# Side-chain choices in a minibinder for an archaeal Ssb-like protein

The target is an archaeal single-stranded DNA binding protein containing an Ssb-like OB fold domain.

Target sequence: MKVSELKARTPVDEIELEITSKGEIRKWANEKGSGTVCNCAGKDETGEVSLSLWNEQTDQVNEGDKIKISNGYCSEFRGQIQLGTGKQGTLEVLK

Starting minibinder: GEEYKLGTAYYISFTDEDGFMRYEIEAVYDEDKKIFYLLELSNENGVLIKNMKIPADEIKDFIKKVRKKFGLEDYKYVVGEEDIAVPLSFFKNQ

Predicted starting complex, target first:
């Protein structure tokens, strides 16, 4: 699947991206725990999309890396597409 | 244009256990008055709360109430902040 084909509220079987930017690592918290998050952008030949890195991913994924998301999901908030793994999917750093 | 003063914008996001943002608060902080001007609380369907003034010493309780009211206690809470130029007219109308 390519970035240009992403639609809100749809599953993403498999997509490969090159990470083009990685934002500041920030802390998240809730009543039960805390961890790290950062926003990043990834691209393919058809476009660029936003995604978030969570916890150990914030250290494992860097600008310029190629990643593969399998069994992911695409959602939308305030008109912006959010790509992610959800509970069922995985994110793998290639090479 | 209009006269401006420096303020702080806050973007407070609530992300579900699947890693997707579901709710967001957008607010402007006035350091001189020690007041948060909540511009909106929204979800993917629209704006839920709009244009509130919250004293700085009440903001933590307000956020706790929001989390309870909308069932967000298990959602991940992330605070973003940014320095902004705010028109002085904004403060006169609040």
């Amino acid at each position: 699947m390519k970035v240009s084909e992403l639609k809100a509220r749809t599953p993403v079987d498999e997509i490969e991206l090159e990470i083009t930017s990685k934002g500041e690592i920030r802390k998240w918290a809730n009543e039960k725990g805390s961890g790290t998050v950062c926003n990043c952008a990834g691209k393919d030949e058809t476009g660029e999309v936003s995604l978030s890195l969570w916890n150990e991913q914030t250290d494992q994924v860097n600008e310029g890396d190629k990643i593969k998301i399998s069994n992911g999901y695409c959602s939308e908030f305030r008109g912006q597409i959010q790509l992610g793994t959800g509970k069922q999917g995985t994110l793998e750093v290639l090479k | 244009g209009e006269e401006y003063k420096l303020g702080t914008a806050y973007y407070i996001s609530f992300t579900d256990e699947d890693g997707f943002m579901r709710y967001e608060i957008e607010a402007v902080y006035d350091e001189d008055k020690k007041i948060f001007y909540l511009l909106e609380l929204s979800n993917e369907n629209g704006v839920l709360i709009k244009n509130m003034k919250i004293p700085a010493d009440e903001i933590k309780d307000f956020i706790k109430k929001v989390r309870k009211k909308f069932g967000l206690e298990d959602y991940k809470y992330v605070v973003g902040e940014e320095d902004i130029a705010v028109p002085l007219s904004f403060f006169k109308n609040q």

Every structure described here, like every gain, loss and neutral result, is a computational estimate rather than a measurement.

## The backbone pairing and the middle of the site

Round 1 tries p.Tyr77Leu in the binder's fifth strand. Binding-wise, the variant is predicted to be improved, and it becomes the parent sequence. Tyrosine and leucine make the same backbone-to-backbone hydrogen bond with target Ala29, so the contacts don't explain the gain. Leucine may simply sit better in this part of the binder.

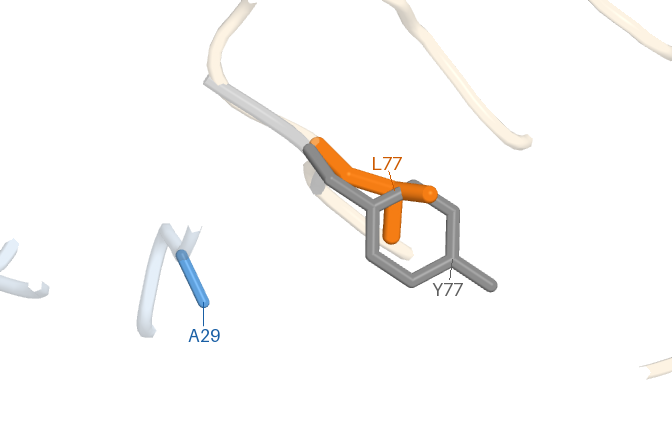
Close-up of p.Tyr77Leu with target Ala29, showing the old side chain in gray, the new one in orange and the target in blue. The close-ups each come from a single predicted structure, whose polar contacts are dashed; some don't hold up in repeat predictions, and the text doesn't count them.

Round 2 is p.Arg22Leu, in the second strand. Bearing this mutation, the binder is predicted to bind much less strongly. Binder Arg22 only grazes target Ser75 and Phe77, yet the leucine variant cannot be placed reliably on the target. Arginine's reach or polar tip probably matters more than those light contacts suggest.

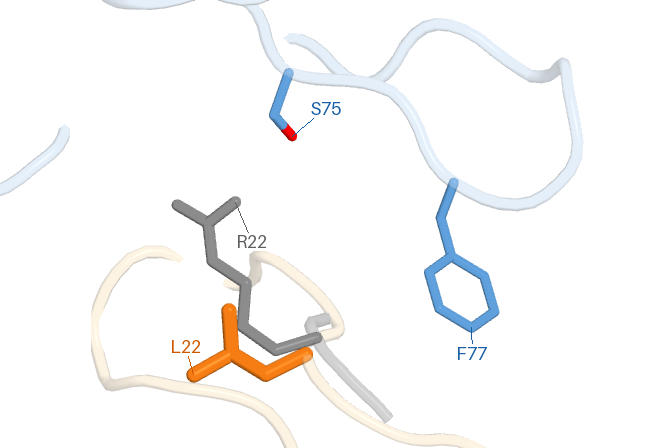
The p.Arg22Leu variant laid onto the parent's pose, with target Ser75 and Phe77.

## The polar rim

Round 3 puts p.Glu73Phe in a binder loop. Against the parent sequence, the computed binding outcome is a loss. The glutamate brushes target Asn30 and Glu31, while phenylalanine brushes only Glu31, and neighbouring binder Asp74 loses its salt bridge to target Lys32. A bulky nonpolar ring may unsettle the loop in these polar surroundings.

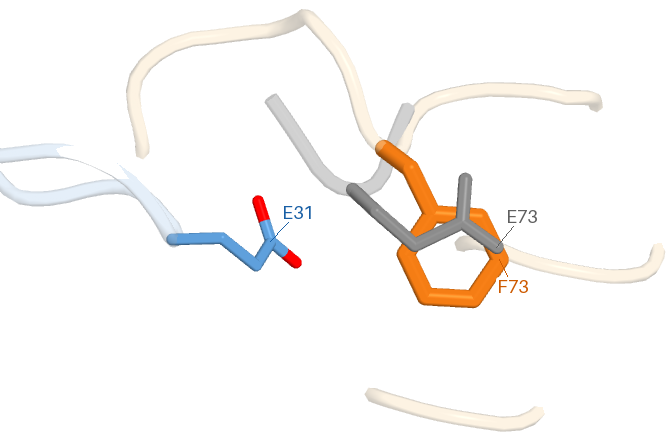
Close-up of p.Glu73Phe with target Glu31.

Round 4 shortens a second-strand acid with p.Glu26Asp. Predicted binding is essentially unchanged, so the parent sequence stays. Either acid forms a salt bridge with target Arg78, suggesting that the flexible arginine accommodates both lengths. Binder Met21 also gains a backbone hydrogen bond to target Gln82, and binder Glu24 settles against target Arg78, without a net benefit.

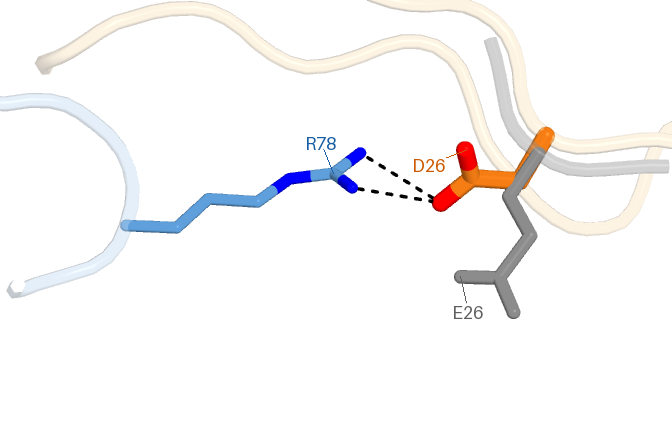
Close-up of p.Glu26Asp with target Arg78.

In round 5, the binder bearing p.Asn45Glu is expected to bind with about the same strength, and the mutation is not kept. Neither side chain makes a lasting contact with the target from this loop, which fits the indifference to an added charge.

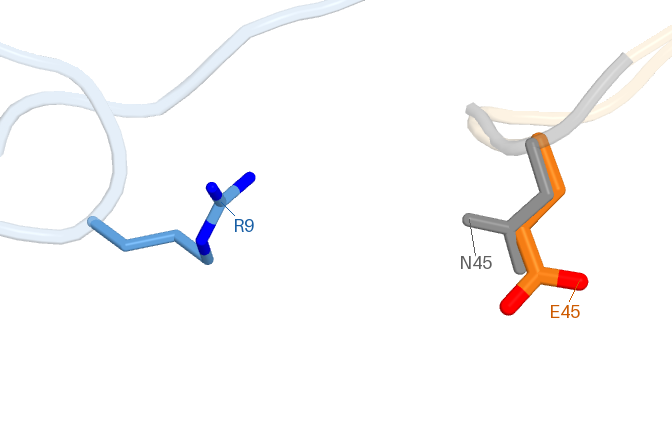
Close-up of p.Asn45Glu with target Arg9.

Round 6 is p.Gly80Asp, in the fifth strand. The modelled binding outcome is a wash, so glycine stays. Glycine hardly reaches target Arg26, whereas aspartate rests against it and forms a salt bridge. An ion pair at a protein surface often only repays the cost of stripping water from its charges, which may be the case here.

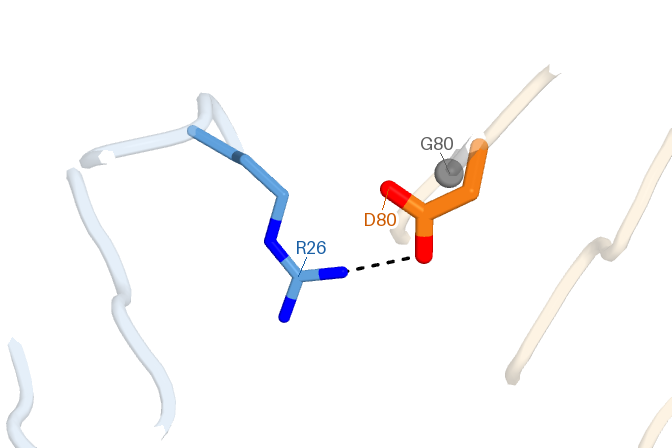
Close-up of p.Gly80Asp with target Arg26.

## The binder's loops and the surface near target Phe77

Round 7 brings p.Phe20Glu to the loop after the first strand. Binding-wise, this variant is predicted to be severely impaired. Binder Phe20 lies across target Tyr73, Ser75 and Gly84, and with glutamate no dependable bound arrangement emerges. An aromatic ring beside two small residues offers a shallow, uncharged platform, likely a poor place to bury a carboxylate.

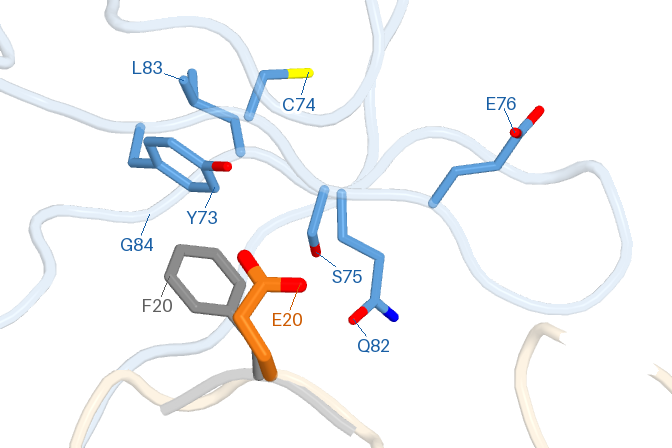
The p.Phe20Glu variant laid onto the parent's pose, with target residues including Tyr73, Ser75 and Gly84.

Round 8 tries p.Glu73Asp. With this mutation, the binder is predicted to bind about as strongly as the parent sequence, which is retained. Aspartate keeps glutamate's faint contacts with target Asn30 and Glu31. Taken with round 3, this suggests that the loop accepts an acid of either length more readily than a large hydrophobic group.

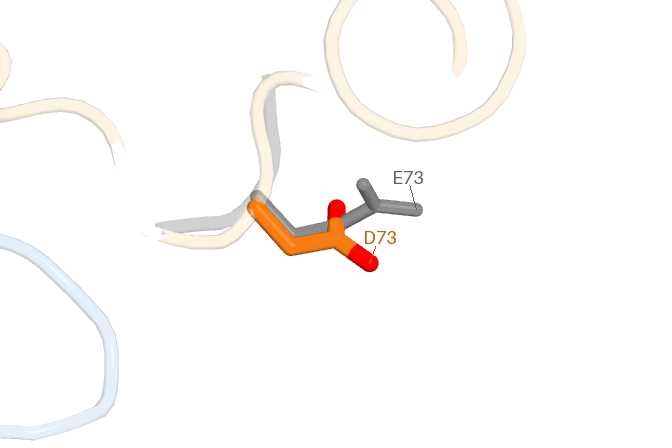
Close-up of p.Glu73Asp, with no target residue near enough to be drawn.

Round 9 is p.Phe20Ile, and the computed binding outcome relative to the parent sequence is a loss. Isoleucine still meets target Tyr73 and Ser75 but no longer covers Gly84. Elsewhere, binder Val78 trades its contact with target Arg26 for one with target Trp54. The drop is smaller than with glutamate, so hydrophobicity seems to do part of the job at binder position 20, with a broad, flat ring fitting better.

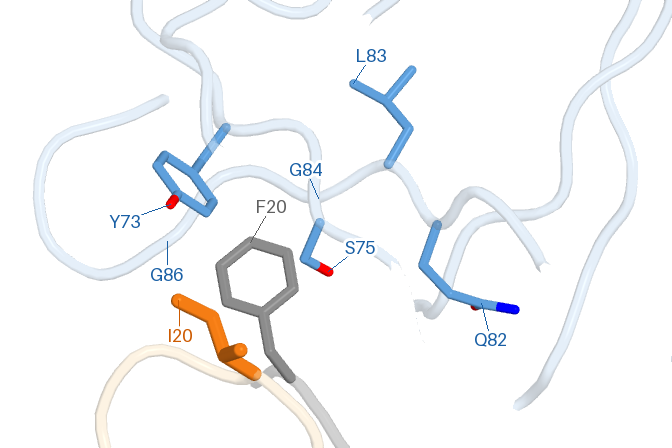
Close-up of p.Phe20Ile with target residues including Tyr73, Ser75 and Gly84.

Round 10 makes p.Tyr23Met in the second strand, and predicted binding is impaired. Both side chains only skim target Phe77, so direct contact explains little. Binder Val78 again loses its contact with target Arg26. The effect may be indirect, with the tyrosine helping to support the sheet that presents the binding residues.

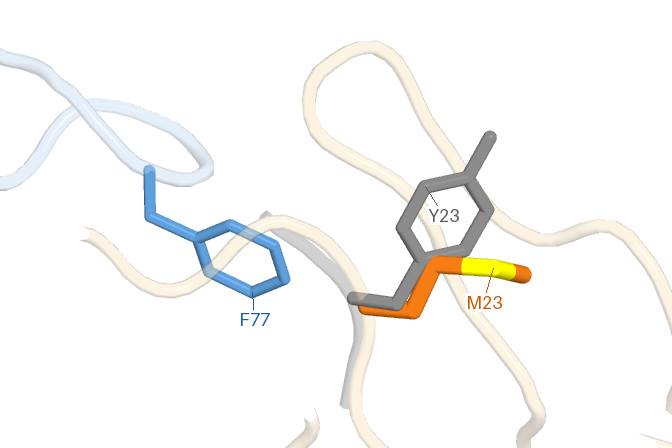
Close-up of p.Tyr23Met with target Phe77.

Round 11 makes p.Ser42Val in the third strand. Bearing it, the binder is predicted to bind more strongly, and the mutation joins p.Tyr77Leu in the parent sequence. Serine has only glancing contact with target Phe77 and Arg78, while valine sits snugly against Arg78. Its methyl groups plausibly suit the hydrocarbon part of the arginine, and its beta-branched shape generally favors a strand.

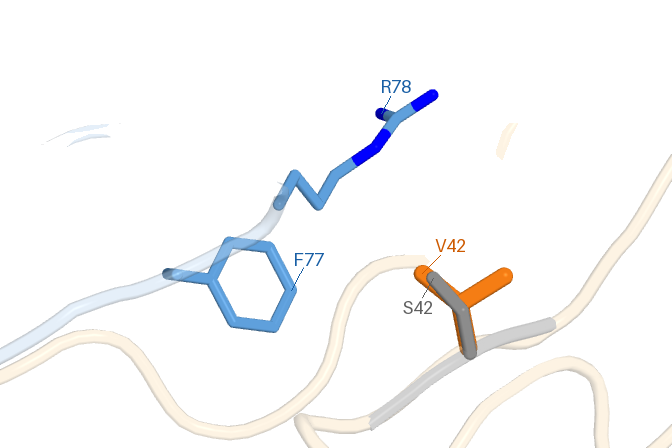
Close-up of p.Ser42Val with target Phe77 and Arg78.

## Around target Trp28, Trp54 and Arg78

Round 12 is p.Lys76Leu, in the fifth strand. Compared with the parent sequence, the modelled binding outcome is a large loss. Lysine and leucine both lean on target Trp28 and Trp54, so the contacts alone don't account for it. One possibility is that lysine's slender chain lies along the rings in a way that forked leucine cannot.

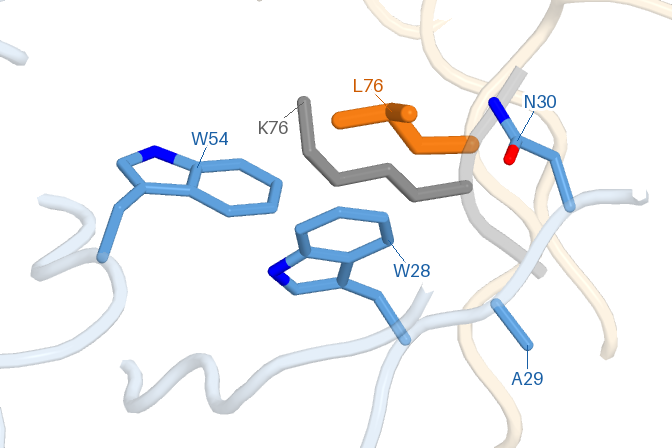
Close-up of p.Lys76Leu with target Trp28, Ala29, Asn30 and Trp54.

Round 13 tries p.Val42Trp. Binding-wise, the variant is predicted to be impaired, so valine stays. Like valine, tryptophan contacts target Arg78, and it also presses on target Phe77, but binder Arg22 loses a hydrogen bond that it makes to target Ser75 in the parent sequence. The large ring may nudge its surroundings out of place, making this a position for modest hydrophobic bulk.

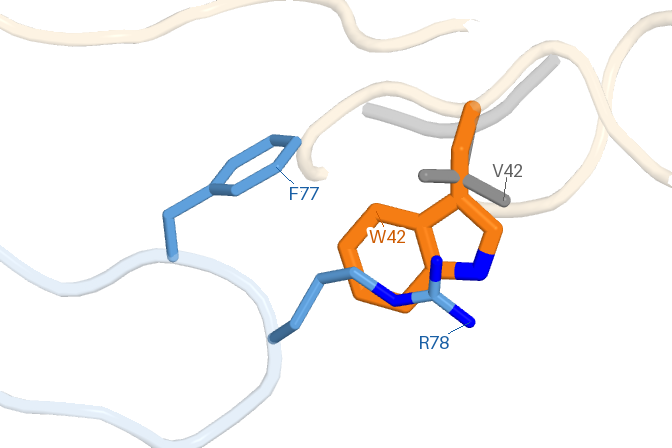
Close-up of p.Val42Trp with target Phe77 and Arg78.

Round 14 puts p.Thr15Tyr in the first strand. With this mutation, the binder is expected to bind more strongly, and the variant becomes the parent sequence. Threonine and tyrosine both rest against target Trp54, so the partner is the same. The likely difference is the quality of the contact, since an aromatic ring offers the indole more surface than threonine can.

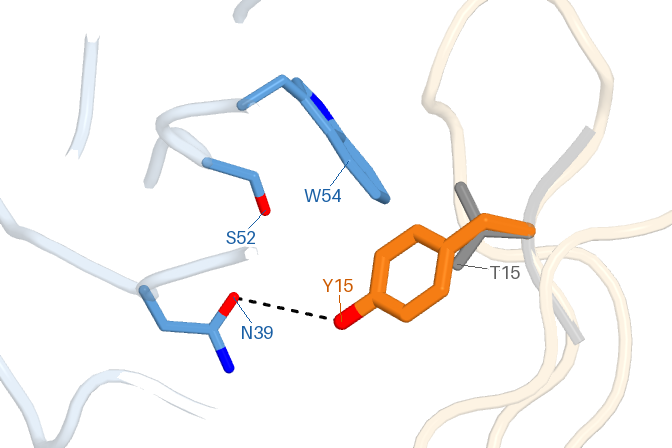
Close-up of p.Thr15Tyr with target Asn39, Ser52 and Trp54.

Round 15 is p.Lys76Met. Set against the parent sequence, the predicted binding outcome is a wash, and lysine is retained. Methionine keeps the contacts with target Trp28 and Trp54. Because it is uncharged and tolerated, loss of charge is an unlikely explanation for the leucine result. What lysine and methionine share is a long, flexible, unbranched chain.

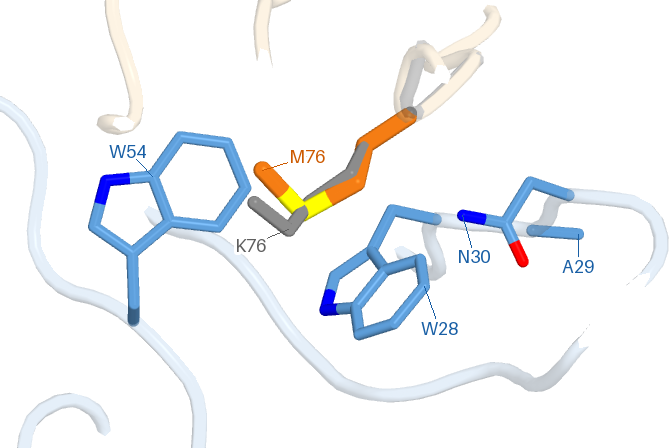
Close-up of p.Lys76Met with target Trp28, Ala29, Asn30 and Trp54.

Round 16 places p.Gly19Trp in the loop next to binder Phe20. Computed binding is impaired. Glycine scarcely meets target Trp54, whereas tryptophan lies against target Trp54, Gly86 and Lys87. In exchange, binder Glu17 loses its salt bridge to target Lys87, binder Phe20 comes off target Gly84, and binder Arg67 loses its hydrogen bond to the backbone of target Ala29. The added bulk appears to displace interactions worth more than those it makes.

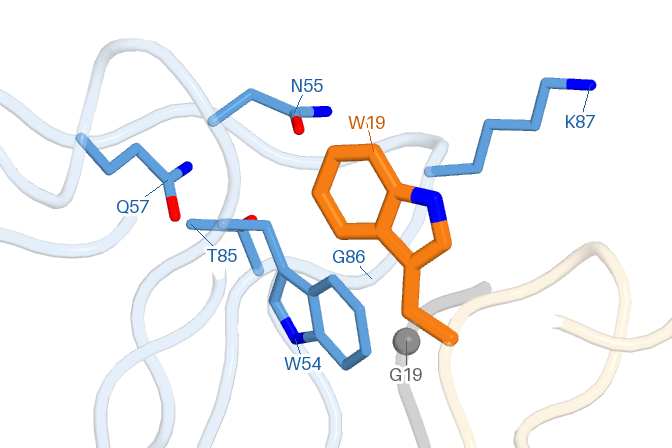
Close-up of p.Gly19Trp with target residues including Trp54, Gly86 and Lys87.

Round 17 trims a fifth-strand side chain with p.Val78Ala. Bearing it, the binder is predicted to bind with roughly unchanged strength, and valine stays. Valine touches target Arg26, Trp28 and Val37, while alanine keeps only Trp28. Binder Tyr15 gains a hydrogen bond to target Arg26, and binder Arg67 loses its bond to the backbone of target Ala29. These changes may offset one another, or valine's extra contacts may be worth little.

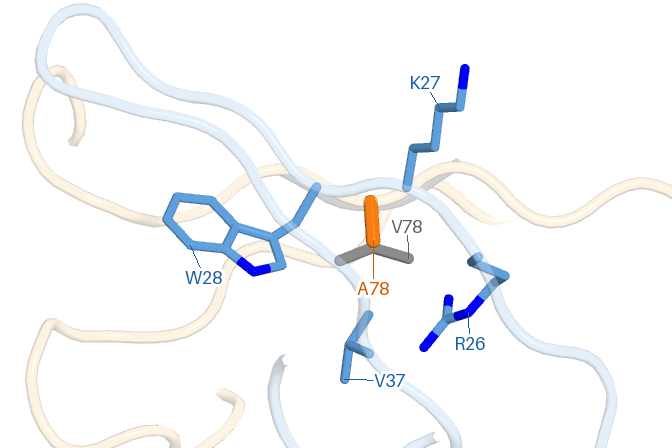
Close-up of p.Val78Ala with target Arg26, Lys27, Trp28 and Val37.

## The interface as a whole

The best design of the series carries p.Thr15Tyr, p.Ser42Val and p.Tyr77Leu. Its predicted binding is far better than that of the starting design, and its interface is modelled with confidence.

Final sequence: GEEYKLGTAYYISFYDEDGFMRYEIEAVYDEDKKIFYLLELVNENGVLIKNMKIPADEIKDFIKKVRKKFGLEDYKLVVGEEDIAVPLSFFKNQ

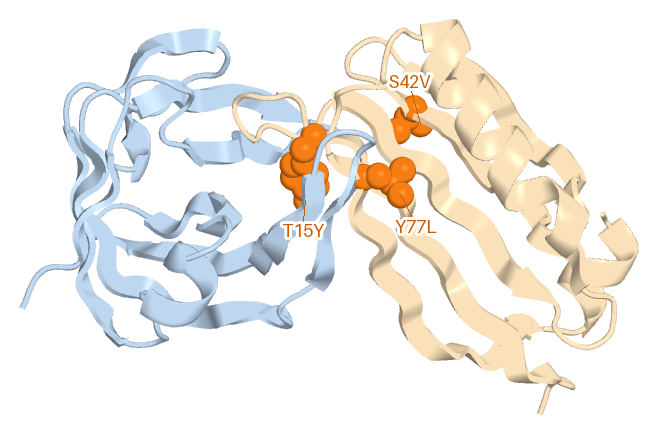
The whole final complex, with the target in pale blue, the binder in pale orange and the side chains that differ from the start as orange spheres.

The predictions favor a binder that matches the shapes of the target's exposed aromatic residues. That means a flat ring at binder position 20 over target Tyr73, Ser75 and Gly84, and tyrosine at binder position 15 against target Trp54. Binder position 76 does best with an unbranched lysine or methionine along target Trp28 and Trp54, and position 42 with a compact valine beside target Phe77 and Arg78.

Polar contacts surround this packing in the model. Binder Arg22 hydrogen bonds to target Ser75, and binder Glu24, Glu26 and Glu40 gather around target Arg78, with aspartate also acceptable at position 26. Binder Glu17 and Asp74 pair with target Lys87 and Lys32, respectively. The backbone of binder position 77 bonds to target Ala29, and leucine is preferred there to tyrosine.

The predictions argue most strongly against an acid at binder position 20 and leucine at 22 or 76. They also disfavor isoleucine at 20, methionine in place of Tyr23, and large rings at 19, 42 or 73, while extra acids at 45 or 80 bring no evident benefit. Overall, they favor side chains that fit the available space and leave neighbouring contacts intact.